Substitutions in an antibody Fv against a G2P C-terminal domain protein

The target was the replication-associated protein G2P C-terminal domain-containing protein from Pseudomonadaceae.

Target sequence: MTCRELIETLLSRQIVSSQLSAYSTAIYYQLWREGCVFDSSDRSVQTHRARLRKLGFDIVKPYVAE

Starting Fv, with heavy (HC) and light (LC) chains each numbered sequentially: VH: QVQLQQSGPRLVRPSQTLSLTCAISGDSVNSQYSLWSWIRQSPSRGLEWLGRTYFFLGWFNDYAVSVKSRITVNPDTSRNQFTLQLNSVTPEDTALYYCARSLILHSELDIWGQGTLVTVSS VL: QSALTQPASVSGSPGQSITISCTGTSSDIGGGYDVSWYQQHPDKAPKVLLYEDSKRASGVSSRFSGSKSGNTASLTISGLQAEDQADYHCSSKASNDAYVFGGGTKLTVL

Predicted complex (target, then binder):
């Protein structure tokens, strides 16, 4: 899924209500795909994790390229 | 480090357009991680966020409802700066204007310019 | 007319603790949106003290702490010092991604 497709899906499914919120979550998705490891106790990480889990992604687990 | 340098004081007549400039060093106006805001401060209203510009897959703006019909915030990548344009000013627009940065993954305005005093009067 | 309510002034003596409140609505603080606190000395730009309700900005003393409950955020300054005399502003993100600010609180150190 591209970042543009992710942003459009977050908005269209009303997972977020603003363009800026969609962009913030898309940055977490991009960093996760690049191999960043997130602190699962961080409130911001928990927020973006919850949004992305609705799309089938769990950013506190290692990204596995397919 | 990141610094924001603002244009000098302005005296503007009612009904005219206010234009202010904020020059950036140590960061880029088109950084996908930075949001570039204008805020003003007056004795009667305190701090008031006006709007921002930012770049992520294209340029976007968000504006406060109170000024949305009159405001434009524009980036200038060639000069690494961003501008405020506020149309149809009145004496109620008299204030100290700040530019500020926030990081997209953060909520705070972490870097502020020095401020520009704007007086709107006849 | 600020969107967030702060007391206009508070005062304290050196060494004491003081608390500044910041009350909003369900569309900002009460909706779980991030609160930030700024310190502003005369003729200076605001400087961030706290972000994400309680996290201290780089270089900010542990004497500054923050909390949030319901519609209200609080800034507490312990071990009050003369240089803490300044204006203090709270801000919150709102549901429309705007920033809203409190009216500011003037802290006097006696």
């Amino acid at each position: 899924m591209t970042c543009r497709e992710l942003i459009e899906t977050l908005l269209s499914r009303q997972i977020v209500s603003s363009q800026l919120s969609a962009y913030s979550t898309a940055i977490y998705y991009q960093l996760w795909r690049e191999g960043c490891v997130f602190d699962s106790s961080d409130r911001s990480v928990q927020t973006h994790r919850a949004r992305l889990r609705k799309l089938g992604f769990d950013i506190v687990k290692p990204y596995v390229a397919e | 480090q990141v610094q924001l340098q603002q244009s000098g004081p302005r005296l503007v007549r009612p009904s005219q357009t206010l234009s202010l400039t904020c020059a950036i060093s140590g960061d880029s106006v088109n950084s996908q991680y930075s949001l570039w805001s204008w805020i003003r401060q007056s004795p009667s209203r305190g701090l008031e966020w006006l709007g921002r510009t930012y770049f992520f897959l294209g340029w976007f703006n968000d504006y406060a409802v109170s000024v949305k019909s009159r405001i434009t915030v524009n980036p200038d990548t060639s000069r690494n700066q961003f501008t405020l344009q506020l149309n149809s000013v009145t004496p109620e627009d008299t204030a100290l204007y700040y530019c500020a940065r926030s990081l997209i993954l953060h909520s705070e305005l972490d870097i502020w310019g020095q401020g520009t005093l704007v007086t709107v009067s006849s | 007319q600020s969107a967030l309510t702060q007391p206009a002034s508070v005062s304290g003596s050196p060494g004491q603790s003081i608390t500044i409140s910041c009350t909003g609505t369900s569309s900002d603080i009460g909706g779980g949106y991030d609160v930030s606190w700024y310190q502003q000395h005369p003729d200076k730009a605001p400087k961030v003290l706290l972000y994400e309700d309680s996290k201290r900005a780089s270089g900010v003393s542990s004497r500054f702490s923050g909390s949030k409950s319901g519609n209200t955020a609080s800034l507490t300054i312990s071990g009050l010092q003369a240089e803490d005399q300044a204006d203090y502003h709270c801000s919150s993100k709102a549901s429309n991604d705007a920033y809203v600010f409190g009216g500011g609180t003037k802290l006097t150190v006696l």

All structures and binding outcomes here were predicted by a model, and none was measured experimentally.

The first trial, HC L57Y, was predicted to be tolerated, with no clear gain or loss. In CDR-H2, HC Leu57 had rested against target Arg4, whereas the tyrosine only grazed target Cys3. The larger ring apparently offered no advantage, and the starting design remained the best design so far.

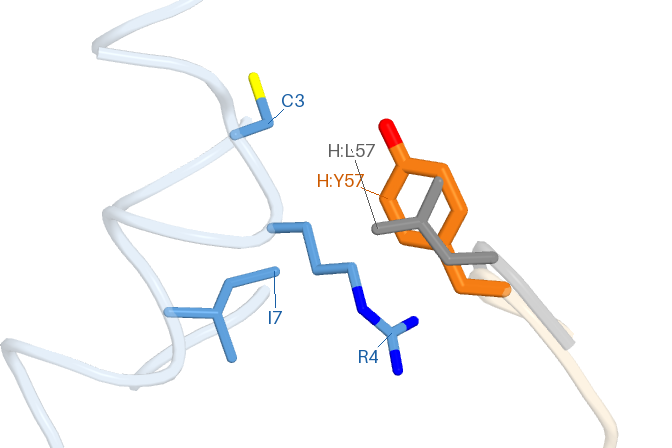
HC L57Y is shown with the old side chain in gray, the new one in orange, and target Cys3, Arg4 and Ile7 in blue. Each close-up shows one of several predicted models, with close polar atoms joined by dashes; the discussion ignores those that don't recur across predictions.

HC Y54M, in trial 2, left predicted affinity about the same and was not kept. The ring of HC Tyr54 had lain against target Leu20 and Tyr23. Methionine held only the Tyr23 contact, while HC Leu57 gained one with target Cys3. A flexible hydrophobic side chain seemed an adequate stand-in at this CDR-H2 position.

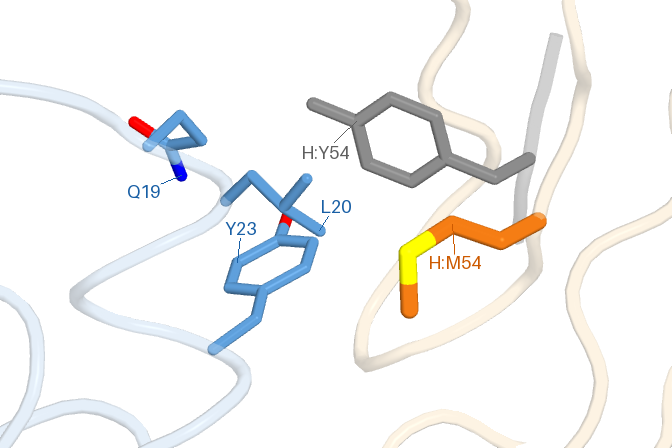
HC Y54M is shown beside target Gln19, Leu20 and Tyr23.

Trial 3 paired HC I104T with LC K93G and was predicted to be severely damaging. HC Ile104, in CDR-H3, had covered Leu20, Tyr23 and Ile27 along one face of a target helix, while LC Lys93 had no stable contact. The variant could not be placed reliably. A smaller, polar threonine may suit that hydrophobic face poorly, though glycine could also have loosened CDR-L3.

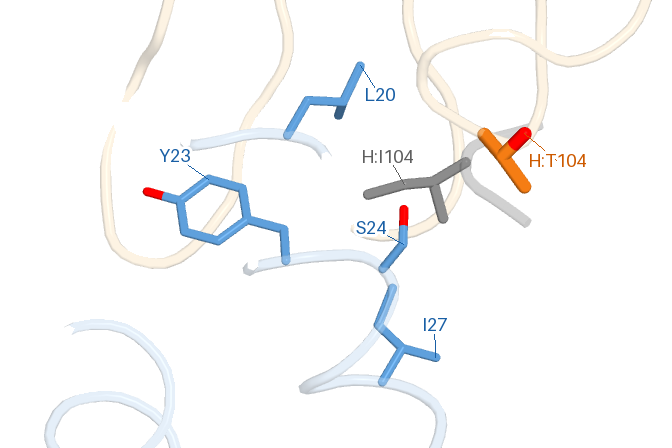
HC I104T is overlaid on the earlier pose with target Leu20, Tyr23, Ser24 and Ile27.

Trial 4 combined HC R52N, F56M and L57I, which were expected to reduce affinity sharply. HC Phe56 had nestled among target Ile7, Tyr23 and Ile27, with a backbone hydrogen bond to Tyr23. HC Arg52 had brushed target Leu20, and HC Leu57 had met target Arg4. No dependable binding mode emerged. Losing the aromatic ring was a plausible cause, but inseparable from the other CDR-H2 changes.

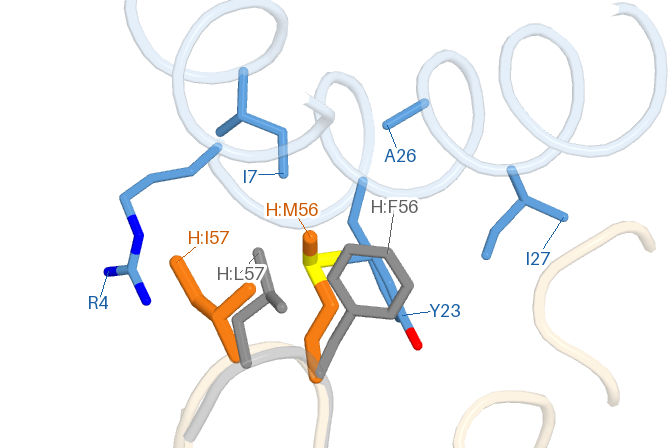
HC F56M and L57I appear with target Arg4, Ile7, Tyr23, Ala26 and Ile27.

In trial 5, HC F56Y, HC E108D and LC N96G were together predicted to be advantageous. HC Tyr56 kept the ring's contacts with target Ile7, Tyr23 and Ile27, added Ala26, and hydrogen-bonded to Gln30. The backbone bond to target Tyr23 disappeared, as did the contact of HC Phe60 with target Gln19. Neither HC position 108 nor LC position 96 steadily touched the target, before or after. Tyrosine's hydroxyl lets a ring reach a polar partner at the edge of a hydrophobic patch, which may have helped, although no variant isolated it. All three substitutions were carried forward.

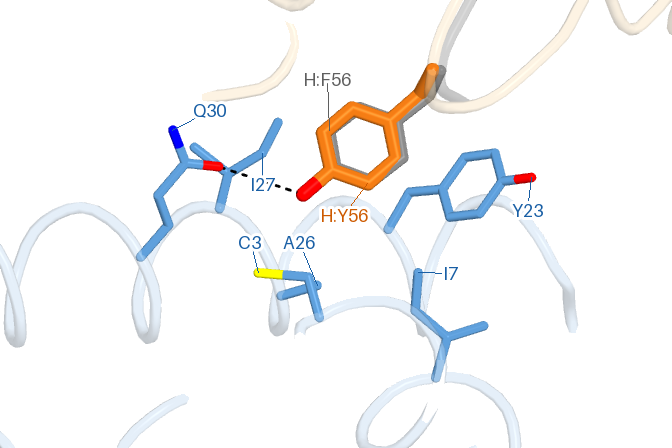
HC F56Y is shown among target Cys3, Ile7, Tyr23, Ala26, Ile27 and Gln30.

Trial 6, HC Q32T, was expected to reduce affinity. In CDR-H1, HC Gln32 had lightly touched target Ile27 and Gln30, and the shorter threonine reached only Ile27. Reach may matter here, but such faint contacts did not fully explain the loss.

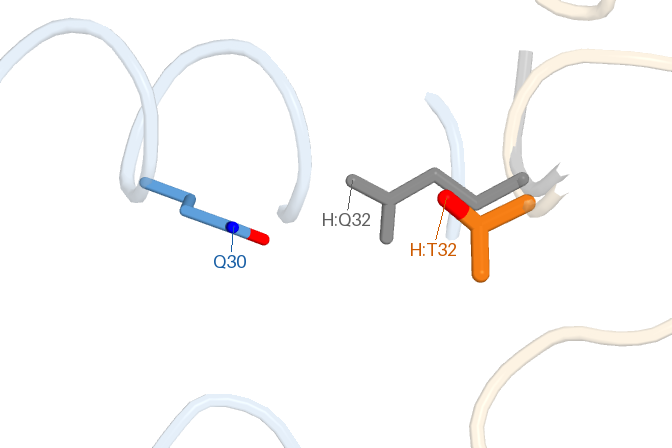
HC Q32T is shown near target Gln30.

HC Y33S, HC I104L and LC D97E made up trial 7 and were predicted to be highly damaging. HC Tyr33 had leaned on target Ile27, HC Ile104 had contacted target Leu20, Ser24 and Ile27, and LC Asp97 had hydrogen-bonded to target Ser18. The new complex was too uncertain to interpret. Serine removed a ring, leucine moved a branch point and glutamate lengthened an acidic side chain, any of which might have spoiled the fit.

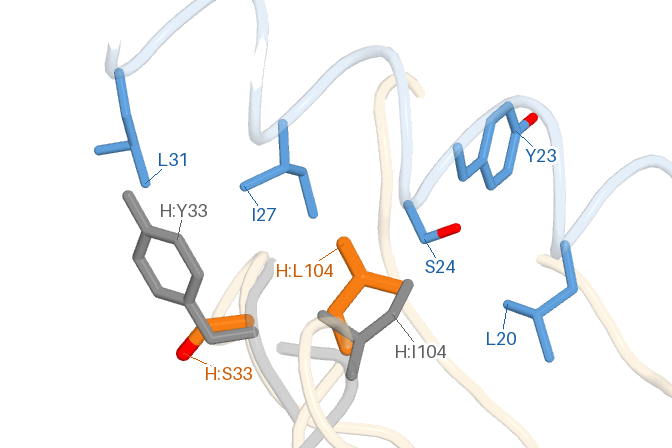
HC I104L and Y33S are overlaid on the earlier pose with target Leu20, Tyr23, Ser24, Ile27 and Leu31.

Trial 8 introduced HC Y54R and LC E52D, with an expected reduction in affinity. The Fv settled in a different pose. HC position 54 left target Leu20 and Tyr23 for Leu31. In CDR-L2, LC Glu52 had made a backbone hydrogen bond with target Arg43 and a hydrogen bond with Ser44, whereas aspartate merely grazed target Arg4. Either a charge on the hydrophobic face or the shorter acid could have disfavored the earlier arrangement.

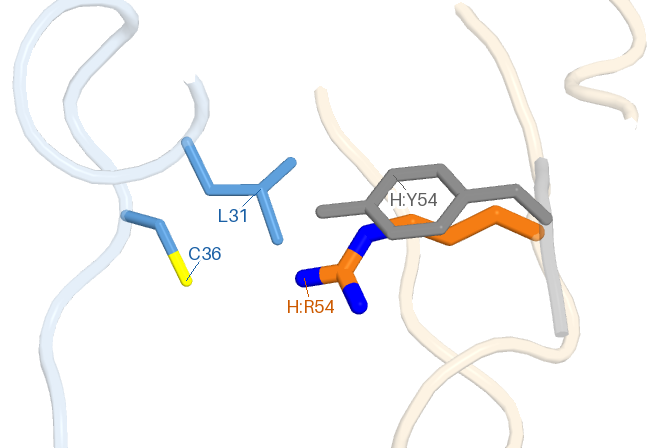
HC Y54R appears with target Leu31 and Cys36, with the earlier binder overlaid on the new pose.

For trial 9, the substitutions were HC Y54W, HC Y56L and LC D34E, and predicted affinity fell steeply. The two tyrosines had both pressed on target Tyr23 and its neighbors, while LC Asp34, in CDR-L1, had formed a salt bridge with target Arg43. The model found no convincing placement. Tryptophan's bulk, leucine's inability to hydrogen-bond to target Gln30 through its side chain, or a displaced carboxylate could each have contributed.

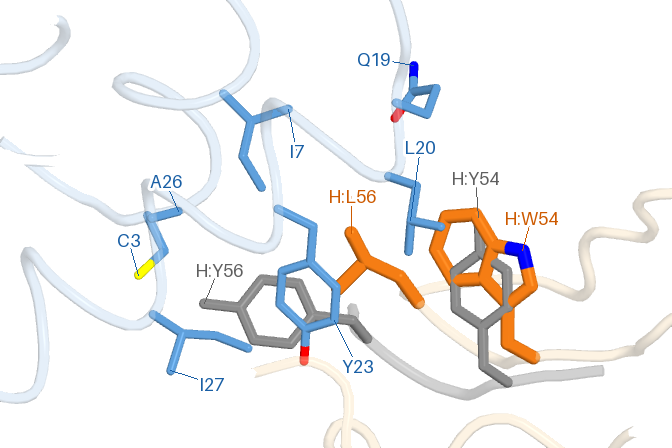
HC Y56L and Y54W appear with target Cys3, Ile7, Gln19, Leu20, Tyr23, Ala26 and Ile27.

Trial 10 made HC Y56E alone, which was predicted to be severely damaging. HC Tyr56 had sat against target Ile7, Tyr23, Ala26 and Ile27 while bonding to Gln30, and with glutamate the Fv had no reliable pose. This largely nonpolar site probably could not repay the cost of stripping water from a carboxylate, or make up for the missing ring.

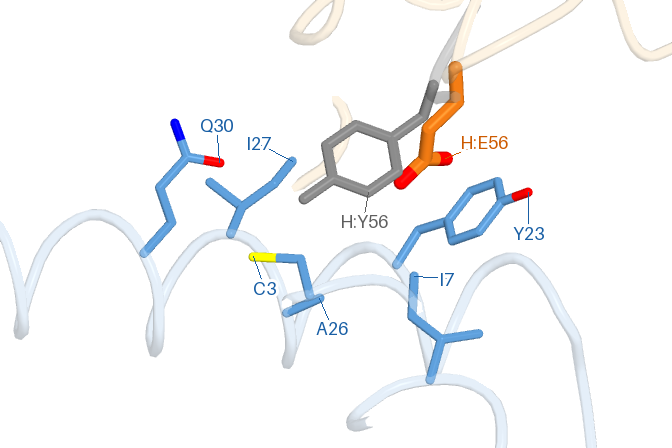
HC Y56E is overlaid on the earlier pose with target Cys3, Ile7, Tyr23, Ala26, Ile27 and Gln30.

LC D97S, in trial 11, was expected to reduce affinity greatly. LC Asp97 had linked CDR-L3 to target Ser18 through a hydrogen bond, and the variant's position on the target was uncertain. Serine can also form hydrogen bonds, so the result suggested that aspartate's reach or charge mattered.

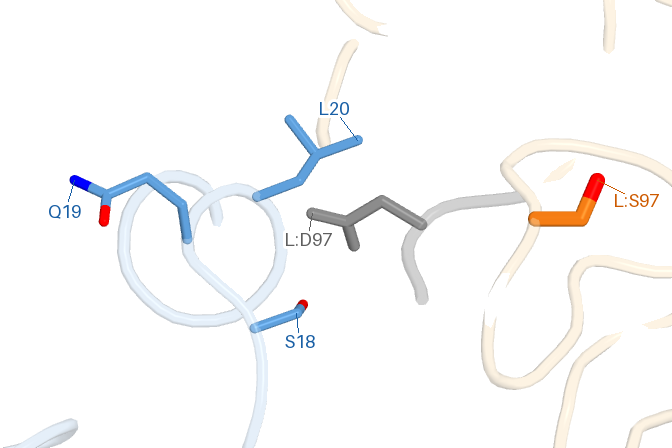
LC D97S is overlaid on the earlier pose with target Ser18, Gln19 and Leu20.

Trial 12 brought together HC Q32I and G58E, a pair expected to enhance affinity. HC Ile32 skimmed target Ile27 and Gln30, much as glutamine had. HC Glu58 came into light contact with target Arg4, where glycine had had no steady partner. A nonpolar group near Ile27 and an acid near Arg4 both made chemical sense, but these marginal contacts did not establish a cause. Both substitutions joined the best design so far.

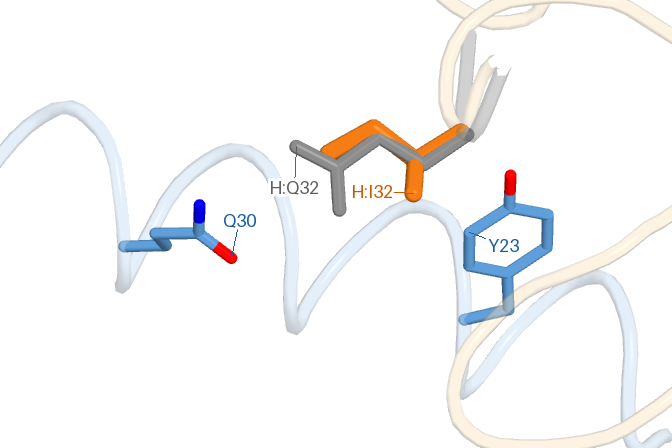
HC Q32I is shown with target Tyr23 and Gln30.

In trial 13, HC S107L was predicted to be advantageous. Neither serine nor leucine at this CDR-H3 position made lasting contact with the target, but HC Ile32 now rested more fully on target Ile27. The benefit was presumably indirect, perhaps through better support of the binding loops. The leucine was retained.

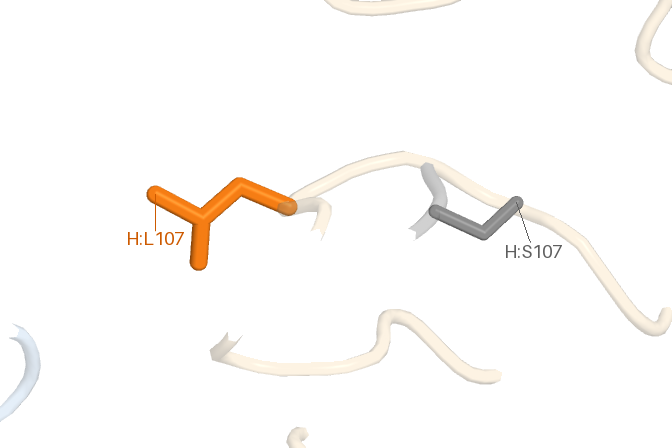
HC S107L is shown with the earlier binder overlaid on the new pose and no target residue near enough to draw.

Trial 14, comprising HC F60N, HC I104V and LC E52H, was expected to reduce affinity markedly. HC position 60 traded target Gln19 for Tyr23. The smaller HC Val104 kept target Ser24 and Ile27 but lost Leu20 and Tyr23. LC His52 still bonded to target Ser44, without the backbone bond to Arg43. HC Ile32 also lost a backbone hydrogen bond it had acquired with target Tyr23. Thinner coverage of the helix was one likely contributor.

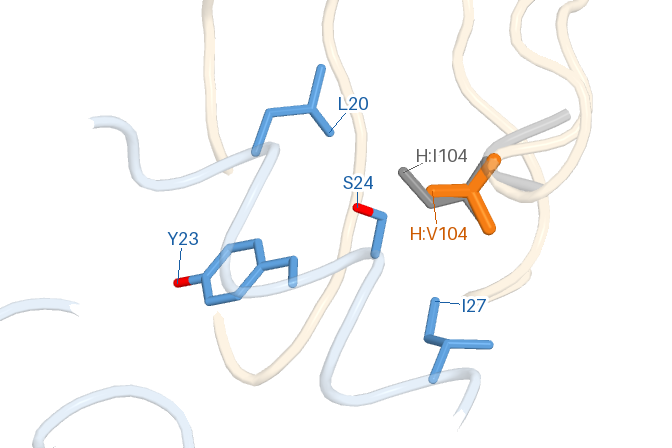
HC I104V is shown against target Leu20, Tyr23, Ser24 and Ile27.

HC L57Y returned in trial 15 alongside LC E52Y, and the combination was predicted to be strongly damaging. HC Tyr57 kept leucine's contact with target Arg4 and added Cys3. LC Tyr52 lay against target Ser44 but lacked glutamate's hydrogen bonds to Arg43 and Ser44. Because HC L57Y had been tolerated, albeit in an earlier background, the LC substitution was the likelier cause. Those bonds may have been worth more than relief from glutamate's repulsion by nearby target Asp42.

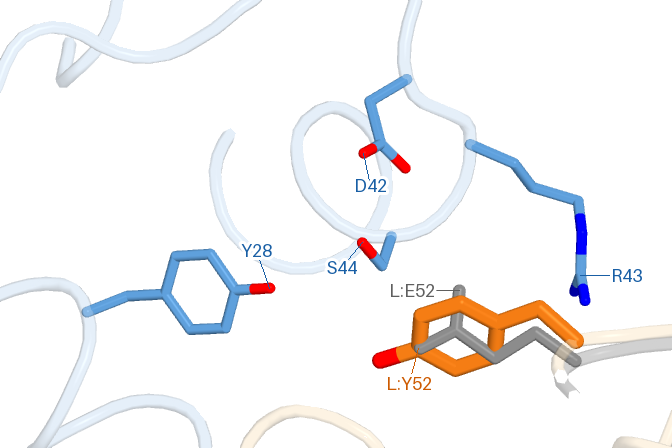
LC E52Y appears with target Tyr28, Asp42, Arg43 and Ser44.

With HC Y54F and Y56V, trial 16 produced a large drop in predicted affinity. HC Phe54 preserved the contacts with target Leu20 and Tyr23. HC Val56 touched only target Tyr23, forming a backbone hydrogen bond there, and gave up Cys3, Ile7, Ala26, Ile27 and the bond to Gln30. This pointed to valine being too small to span the site, though it was not tried alone.

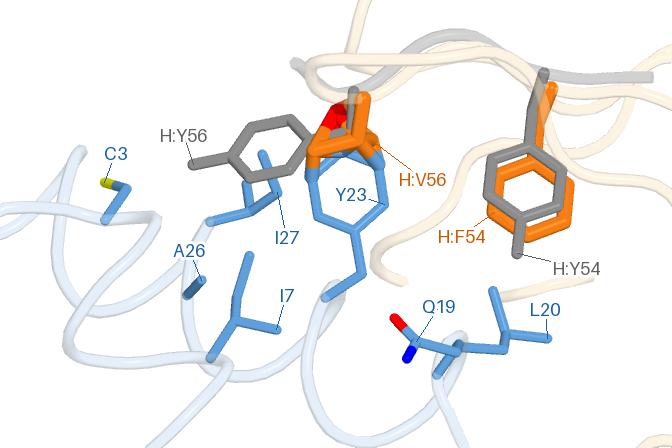
HC Y56V and Y54F appear with target Cys3, Ile7, Gln19, Leu20, Tyr23, Ala26 and Ile27.

Trial 17 combined HC F60Y with LC D34Q and E52W and was predicted to be very damaging. HC Tyr60 extended its packing from target Gln19 to Tyr23 and hydrogen-bonded to both. However, neutral LC Gln34 lost the salt bridge to target Arg43, and LC Trp52 rested on target Ser44 without glutamate's hydrogen bonds. The LC losses apparently outweighed the new HC contacts.

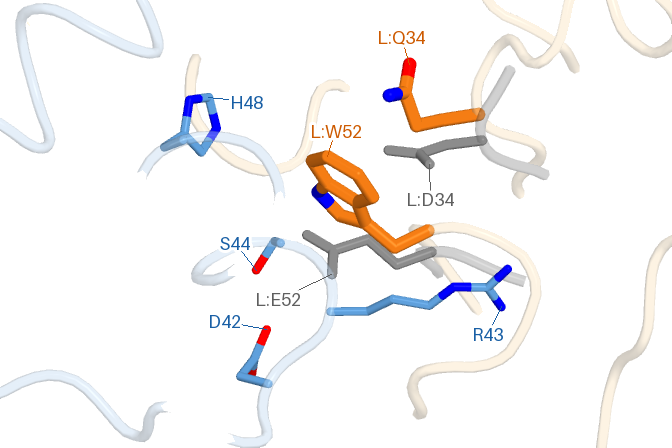
LC E52W and D34Q are shown with target Asp42, Arg43, Ser44 and His48.

Trial 18, LC D34P, was expected to reduce affinity substantially. The salt bridge to target Arg43 vanished, and proline found no steady partner. Around target Tyr23, HC Tyr56 gained a backbone hydrogen bond and HC Phe60 gained packing, while HC Ile32 lost its backbone bond. The missing charge was the simplest explanation, although proline may also have distorted CDR-L1.

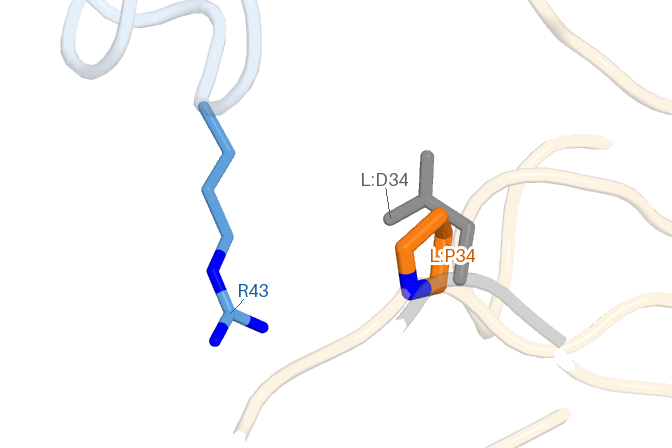
LC D34P is shown beside target Arg43.

The best design overall came from trial 13 and carried HC Q32I, F56Y, G58E, S107L and E108D, together with LC N96G. It was predicted to bind far better than the starting Fv, with moderate confidence in the modelled interface.

Final design: VH: QVQLQQSGPRLVRPSQTLSLTCAISGDSVNSIYSLWSWIRQSPSRGLEWLGRTYFYLEWFNDYAVSVKSRITVNPDTSRNQFTLQLNSVTPEDTALYYCARSLILHLDLDIWGQGTLVTVSS VL: QSALTQPASVSGSPGQSITISCTGTSSDIGGGYDVSWYQQHPDKAPKVLLYEDSKRASGVSSRFSGSKSGNTASLTISGLQAEDQADYHCSSKASGDAYVFGGGTKLTVL

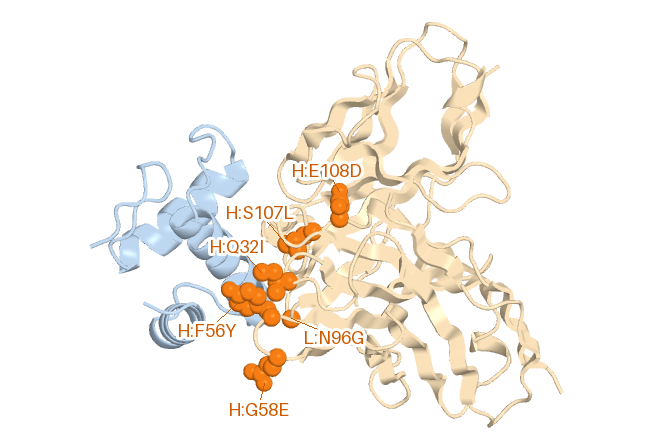
The final complex is shown with the target in pale blue, the Fv in pale orange, and side chains that differ from the start as orange spheres.

The predictions favored a binder that covered the target's hydrophobic helical face, around Leu20, Tyr23 and Ile27, with aromatic and aliphatic side chains. Central to this were a tyrosine at HC 56, reaching target Ile7 and bonding to Gln30, and an isoleucine at HC 104, with HC Tyr33, Leu35 and Leu105 completing the cover. HC 54 accepted tyrosine or methionine, and HC 57 leucine or tyrosine, at least in the starting design. Leucine was favored at HC 107 despite having no steady contact, and HC Ile32 and Glu58 were favored as a pair.

On the polar side of the interface, the predictions favored keeping the LC acids: Asp34 against target Arg43, Glu52 bonding to target Arg43 and Ser44, and Asp97 bonding to target Ser18. LC Asp53 and Lys55 formed salt bridges with target Arg43 and Asp42, respectively, but were never varied. The clearest things to avoid were glutamate at HC 56, threonine at HC 32, serine at LC 97 and proline at LC 34. Other nonaromatic residues at HC 56, replacements for HC Ile104, and rings at LC 52 were also disfavored, though only ever in combination with other substitutions.